Side-chain swaps in a nanobody against a Tahibacter monooxygenase family protein

The target is an antibiotic biosynthesis monooxygenase family protein from Tahibacter.

Target sequence: MSADGEIHITIWEFQVPEEHREAFEKHYGPNGTWAALFRRGEGHLGTSLLRNTDAPGRYFTIDRWQSESHYAAFRQAYATQYQAIDQICEELTAGEHHIGTFIDIQ

Starting nanobody, numbered sequentially along the chain: EVQLQESGGGLVQAGGSLRLSCAASGSIFSFLDFGWYRQAPGKQREVVAVIWDDGRTVYVDSVKGRFTISRDNAKNTVYLQMNSLKPEDTAVYYCNVDDPLAGGTSEWGKGTLVTVSS

Folding the sequences together gives this model.
Amino acid sequence: MSADGEIHITIWEFQVPEEHREAFEKHYGPNGTWAALFRRGEGHLGTSLLRNTDAPGRYFTIDRWQSESHYAAFRQAYATQYQAIDQICEELTAGEHHIGTFIDIQ
Amino acid sequence: EVQLQESGGGLVQAGGSLRLSCAASGSIFSFLDFGWYRQAPGKQREVVAVIWDDGRTVYVDSVKGRFTISRDNAKNTVYLQMNSLKPEDTAVYYCNVDDPLAGGTSEWGKGTLVTVSS
């Protein structure tokens, strides 16, 4: 399966204490701090933030890239800024879990 | 490829202000994103603020409301205005850029020392 022509999707899960949810949504939302960084990368297609209706404080992010190669190039080109925003945001969450990386089956 | 030179550090009393400058060389300044970082003795380097090419900014919580990052594309310069300085702000301050045209090479200045006395 070729990674170059297939949309690459990364999904993360977060547990966010009540006192941090407003700030978390501002940073992780589709118009937030992370999305602003991601839009710098060629091939970024969008970011979604999902809030679980049954378990408040449980969120998913879904990040879409034109290919795995585009995502890898972004991570290398913007590594310092990625780490900086990660540092700013690390105290907002009680837990972070990489769900996985996926190919969008068309 | 991009070269960075910080200036404006010095000794200041608590409550005082300083303005740091980061002069950048290179042909694509207006398309680059810049950050200010600091390293206190015995600590890891930490982010202070980031400014994107469109002017959007983000700050670490400890400096919000006191520090302002800005850029002047005509002068190829990034600034950090530091107000209400505290002794815990004492550090070497570095300017940084990620240059996507240089294959993701991160460029750092040599740093400028800020000392805040009580």

All structures and binding changes here are computed, not measured, and reflect how a structure prediction model rates each variant's interface.

From what the model says, Asp98His + Gly104Trp likely diminishes binding greatly. In the starting nanobody, our template, Asp98 in CDR3 rests against the target's Tyr78 and Thr80 and hydrogen bonds to Thr80 and the Gln81 backbone. Gly104, in the same loop, only grazes target Gln76 and Ala77. The variant has no reliable docked position. Two new rings may crowd this surface, though neither can be blamed alone.

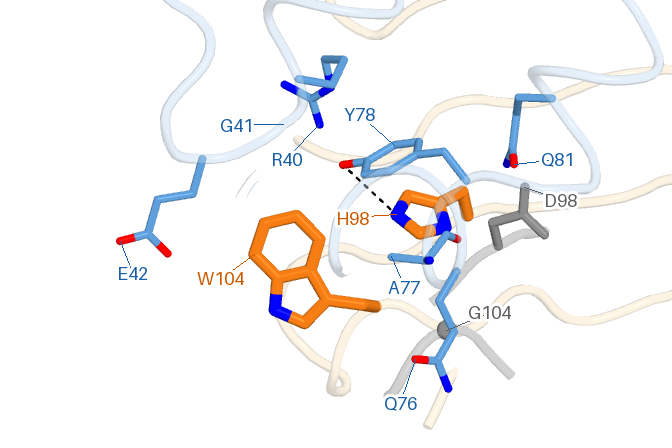
Asp98His + Gly104Trp near target Gln76, Ala77, Tyr78 and Gln81, with old side chains in gray, new ones in orange and target residues in blue. Dashes in these pictures mark polar contacts in a single prediction; a bond that most other predictions lack is treated as absent in the text.

The Asp33Leu + Tyr59Trp variant should bind much less tightly than the template. Asp33 in CDR1 forms a salt bridge with target Arg40 and lies against Gln81, while Tyr59 in CDR2 just brushes target Ile88. The model cannot place this design with confidence. Leucine is close to aspartate in size but has no charge to offer the arginine, which may be part of the cost.

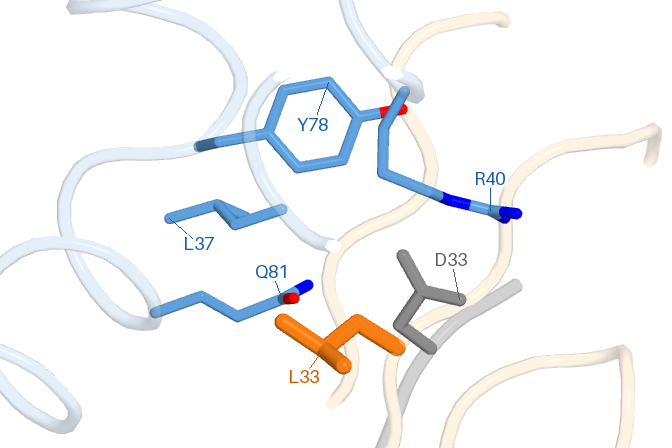
Asp33Leu laid onto the template's pose, with target Leu37, Arg40, Tyr78 and Gln81.

Tyr59Pro leaves the binder's predicted hold on the target far looser. No dependable pose emerges, and the tyrosine's faint contact with target Ile88 hardly explains that. Tyr59 may instead support the nanobody's own structure, and proline is a poor fit for the strand leading out of CDR2.

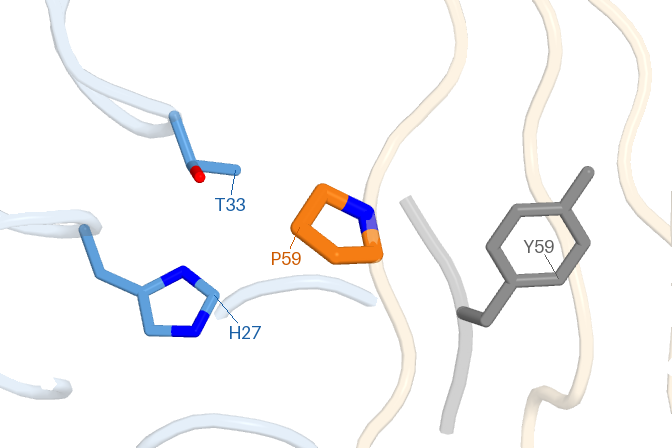
Tyr59Pro with target His27 and Thr33.

Asp98Phe + Gly104Ser renders the binder much less potent at binding in the model. Phenylalanine cannot make the side-chain hydrogen bonds that Asp98 offers around target Thr80 and Gln81, and serine adds a small polar group where Gly104 skimmed target Gln76 and Ala77. The docking becomes uncertain. The ring is the more drastic change, but this pair cannot separate the two.

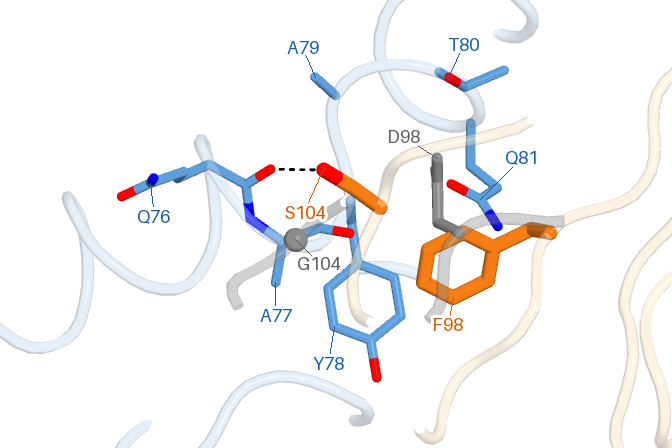
Asp98Phe + Gly104Ser beside the target stretch from Gln76 to Gln81.

The Asp33Asn + Asn96Trp + Asp98Lys variant's affinity probably sinks far below the template's. This design neutralizes the partner of target Arg40, puts a large ring at the base of CDR3 where Asn96 scarcely reached target Thr80, and reverses the charge facing target Thr80 and Gln81. Any of these could explain why the model finds no convincing complex.

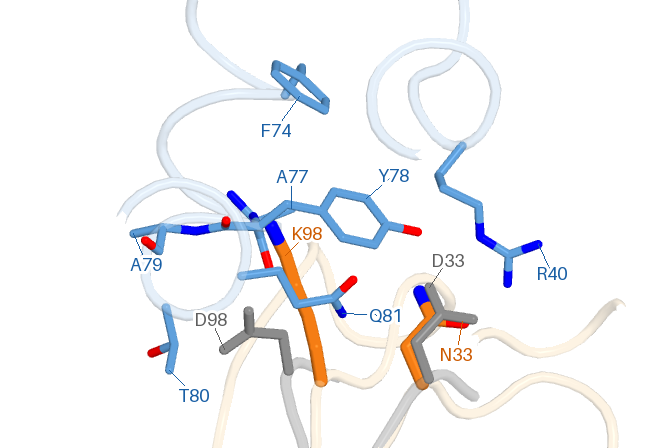
Asp98Lys and Asp33Asn laid onto the template's pose, with target Arg40, Tyr78, Thr80 and Gln81.

Built from the same template, Asp53Leu is predicted to be the weaker binder. Asp53 in CDR2 leans on target Arg40 and forms a salt bridge with it, as Asp33 does. With leucine there, the pose is no longer trustworthy. Since this is a lone swap, it suggests that a greasy side chain of similar size cannot stand in for the carboxylate.

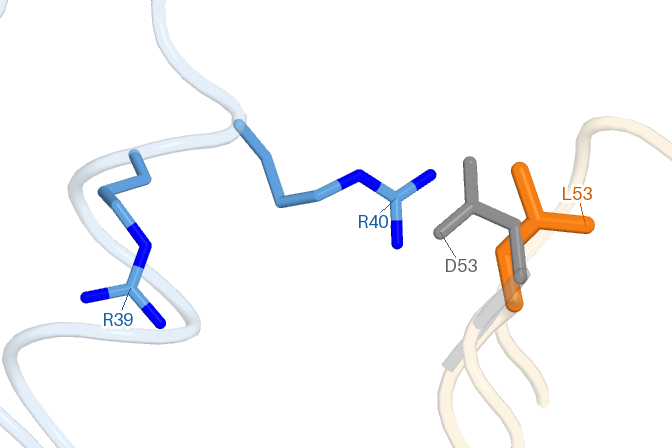
Asp53Leu with target Arg39 and Arg40.

Going by the model, Asp53Thr likely diminishes binding sharply. Threonine keeps the position polar and can hydrogen bond, yet the design again lacks a reliable pose. Like leucine, it has no negative charge, so the simplest reading is that the salt bridge to target Arg40 matters.

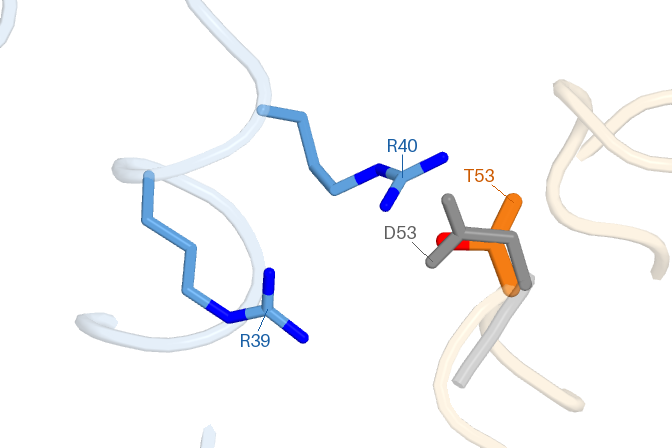
Asp53Thr laid onto the template's pose, with target Arg39 and Arg40.

The Asp33Ala + Val58Ala + Gly103Ala variant should bind far less tightly than the template. It removes the Asp33 salt bridge to target Arg40 and trims Val58, a CDR2 residue nestled against target Thr33 and Ile88. It also adds a methyl group to Gly103 in CDR3, whose backbone hydrogen bonds to target Gln76. The model settles on no clear arrangement, and the loss cannot be divided among the swaps.

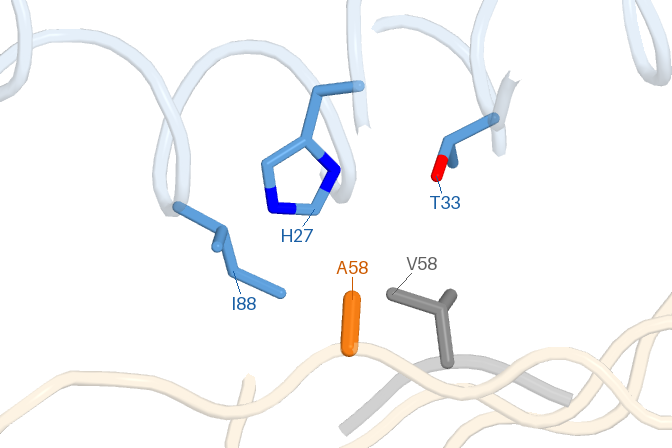
Val58Ala with target His27, Thr33 and Ile88.

Asp54Asn leaves the predicted hold on the target much tighter, and this design becomes the template. Asp54 in CDR2 had a salt bridge with target Arg39, whereas the asparagine makes no lasting target contact. The binder also loses the Phe31 backbone hydrogen bond to target Arg40, the packing of Asp33 on that arginine, and the contact of Tyr37 with target Ala84. These losses do not explain the gain. Perhaps removing a charge next to Asp53 eases repulsion within the loop.

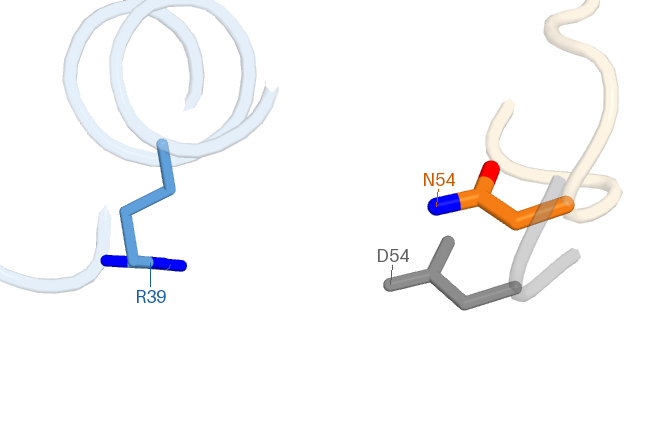
Asp54Asn with target Arg39.

Asp33Trp renders the binder far less potent at binding, as modelled. The tryptophan lies against target Gln81, Ala84 and Ile85, but the salt bridge to Arg40 is gone and the pose shifts. The binder's Tyr37 regains target Ala84, while its Trp52 loses both its packing on target Leu37 and its hydrogen bond to Gln81, and its Asp98 comes away from target Thr80. New hydrophobic contact apparently cannot repay the lost charge pair and the disturbed neighbors.

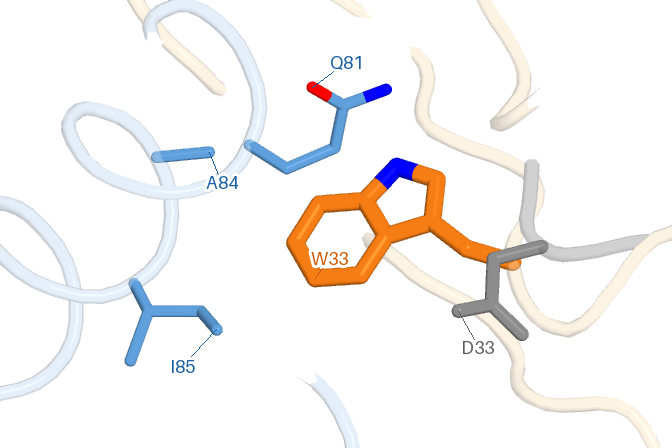
Asp33Trp with target Gln81, Ala84 and Ile85, the old binder laid onto the new pose.

The Asp53Ser + Asn96Arg + Gly104Phe variant's affinity probably falls far below the template's. Serine gives up the salt bridge to target Arg40, and two large side chains enter CDR3 where the originals hardly met target Thr80, Gln76 and Ala77. The model offers no credible pose. The result fits the earlier swaps at Asp53, though the added bulk could contribute too.

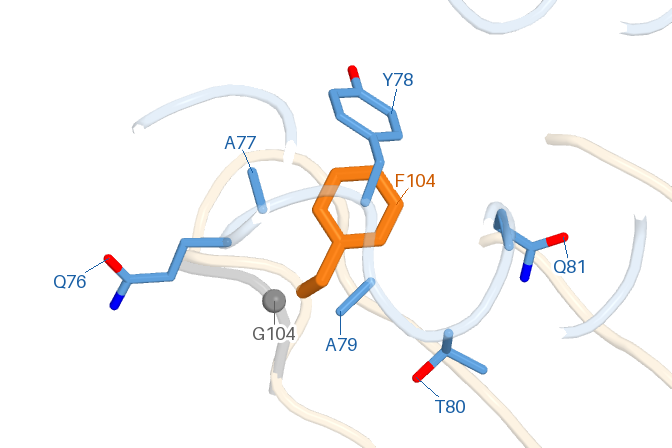
Gly104Phe laid onto the template's pose, beside target residues Gln76 to Gln81.

Made from the Asp54Asn template, Tyr59Leu + Pro100Gln is expected to be much the weaker binder. Pro100 in CDR3 sits against the ring of target Tyr78, a pairing that suits proline's compact, nonpolar surface. Glutamine is more polar and frees the backbone, while leucine replaces the aromatic ring at the edge of the interface near target Ile88. The placement becomes unreliable, and either swap could be responsible.

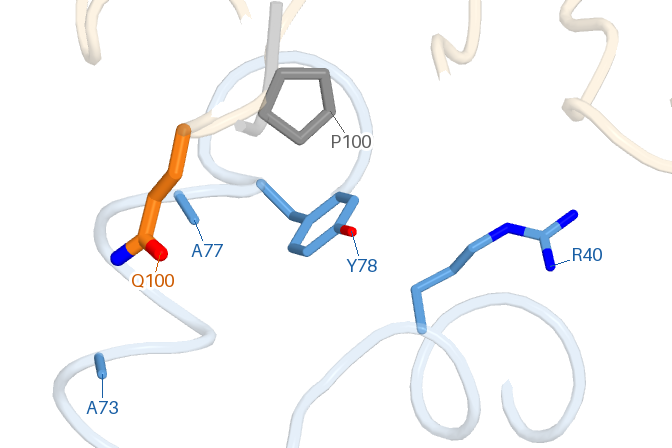
Pro100Gln with target Arg40, Ala73, Ala77 and Tyr78.

From what the model says, Gly104Asn + Ser106Arg likely weakens binding a great deal. In this template both CDR3 residues make only glancing contact, Gly104 with target Gln76 and Ala77 and Ser106 with target Thr80. The variant cannot be docked with confidence. So little contact is at stake that crowding or a changed loop shape seems a likelier cause.

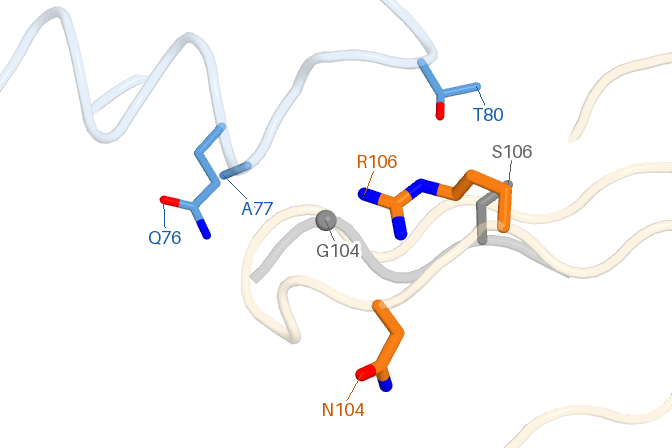
Gly104Asn + Ser106Arg laid onto the template's pose, with target Gln76, Ala77 and Thr80.

The Asp98Ser + Gly104Ser variant should bind more tightly than the template, and both swaps are carried forward. Ser98 keeps the aspartate's packing on target Thr80 and adds a hydrogen bond to Gln81, while Ser104 settles against target Ala77. The binder's Asp33 also gains a hydrogen bond to target Gln81 as Trp52 loses its own, and framework Val47 lets go of target Ala84. Gly104Ser fared badly alongside Phe98, which hints that position 98 prefers something small and polar, although that comparison spans different templates.

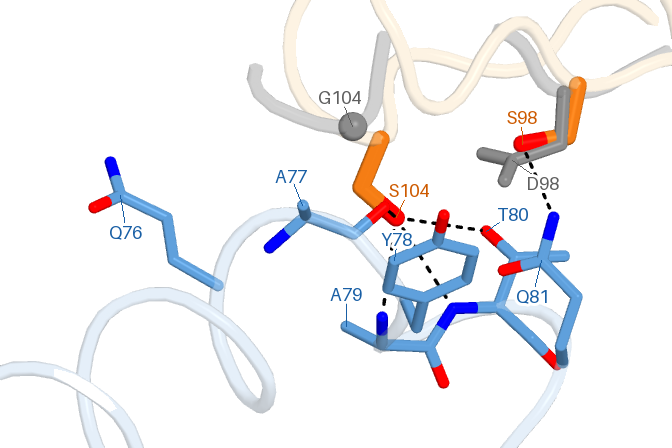
Gly104Ser and Asp98Ser beside target residues Gln76 to Gln81.

Ser106Thr leaves the predicted hold on the target about as it was, so the template keeps its serine. Threonine hydrogen bonds to target Thr80, which the serine was only skimming. An extra bond near the rim may bring little because water can satisfy the same hydroxyl groups.

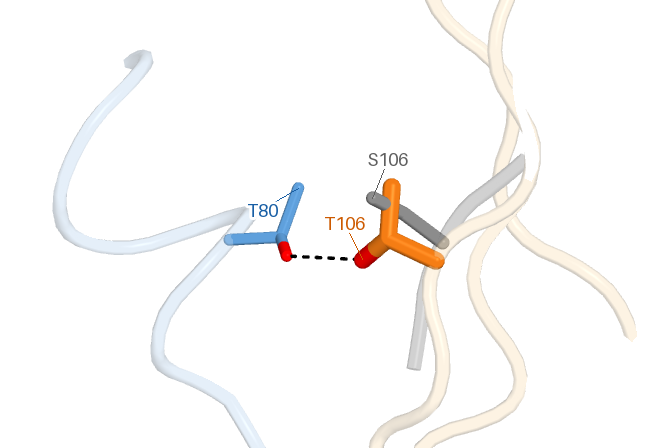
Ser106Thr with target Thr80.

Asp33Tyr + Asp53Gln renders the binder much less potent at binding in the prediction. The pair removes both carboxylates that meet target Arg40, including the one at position 33 that now hydrogen bonds to target Gln81. No firm pose remains. Both replacements can hydrogen bond, but they are larger and neutral, so the result agrees with a need for charge here.

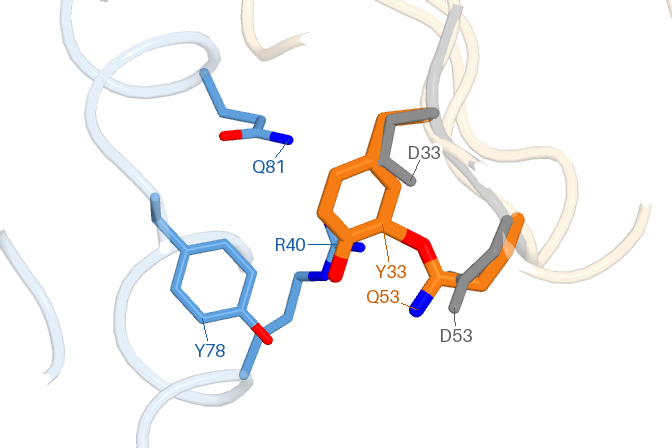
Asp33Tyr + Asp53Gln laid onto the template's pose, with target Arg40, Tyr78 and Gln81.

The Tyr59Val variant's affinity probably drops far below the template's. The tyrosine still only grazes target Ile88, so contacts cannot account for the model's failure to place the variant. Valine is comfortable in a strand, which makes proline's backbone an incomplete explanation for the earlier loss. The tyrosine side chain itself may help hold the binding face in shape.

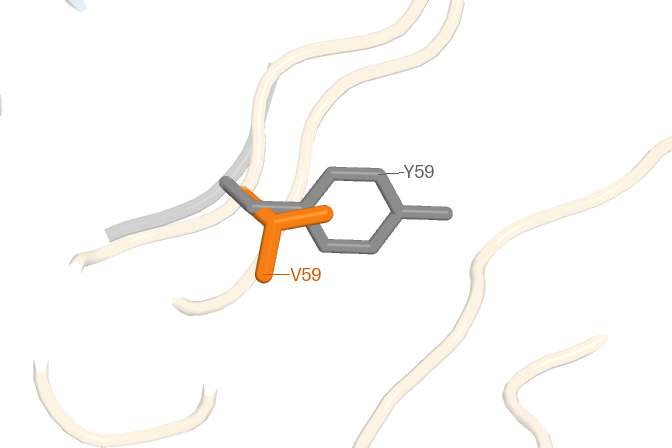
Tyr59Val, with no target residue near enough to be drawn.

Built on the template with both new serines, Phe31Val + Arg56Tyr + Ser104Gly is predicted to be the stronger binder and takes its place. Position 31 in CDR1 has no persistent target contact before or after. In CDR2, Tyr56 lies against target Ala36 as the arginine did, and the restored Gly104 trades packing on target Ala77 for light contact with Gln76, Ala77 and Thr80. A neutral ring may suit Ala36 better than a positive charge near the target's arginines, but the contacts do not show which swap helps.

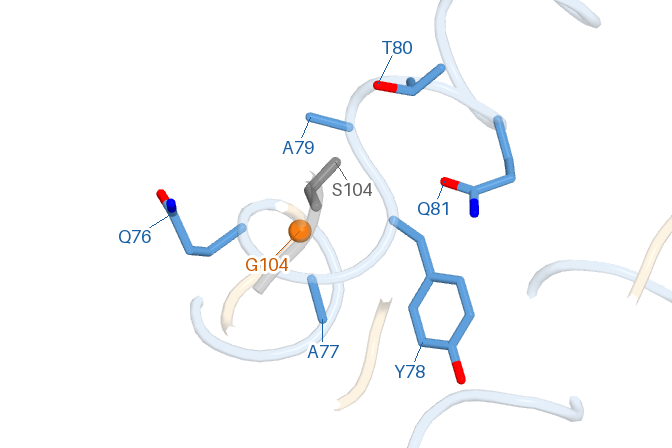
Ser104Gly beside target residues Gln76 to Gln81.

That design is the best overall. It carries Phe31Val + Asp54Asn + Arg56Tyr + Asp98Ser, has a confidently modelled interface, and is predicted to bind far better than the starting nanobody.

Final sequence: EVQLQESGGGLVQAGGSLRLSCAASGSIFSVLDFGWYRQAPGKQREVVAVIWDNGYTVYVDSVKGRFTISRDNAKNTVYLQMNSLKPEDTAVYYCNVSDPLAGGTSEWGKGTLVTVSS

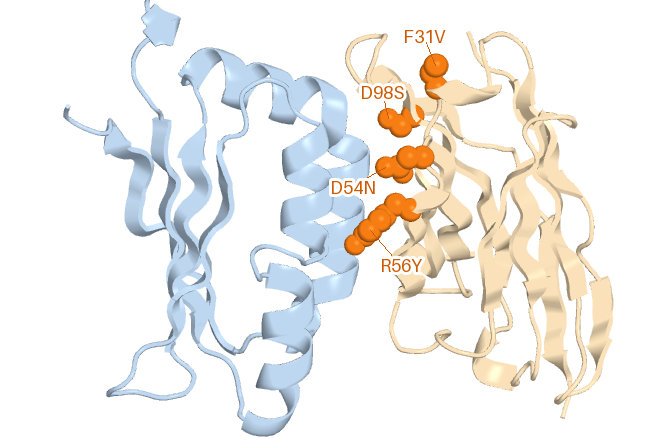
The final complex, with the target in pale blue, the binder in pale orange and side chains that differ from the start as orange spheres.

The predictions favor a binder that meets target Arg40 with aspartates at positions 33 and 53, the first also hydrogen bonding to target Gln81. Every design that replaced either one fared worse, including those with a lone swap. Target Arg39 seems to need no such partner, since neutral Asn54 is preferred over the aspartate that paired with it.

Around that charged center, the modelled interface rests on nonpolar contact with the target's helices. The binder's Trp52 covers target Ala36, Leu37, Arg40 and Ile85, and its Tyr56 lies on Ala36. Its Val58 meets target Thr33 and Ile88, while Val47 packs on target Gln87 and Ile88 and hydrogen bonds to Gln87 through its backbone. Trp52 and Val47 were never swapped, so their importance is inferred from the structure. Also untested is the binder's Asp61, which sits near the like charge of target Glu91.

In CDR3, the predictions favor a small polar residue at 98 facing target Thr80 and Gln81, proline at 100 against target Tyr78, and small residues at 104 and 106, though most of this evidence comes from combined swaps. They argue against adding bulk along this loop, trading the Arg40 salt bridges for hydrophobic contact, or replacing the binder's Tyr59, however little of the target it touches.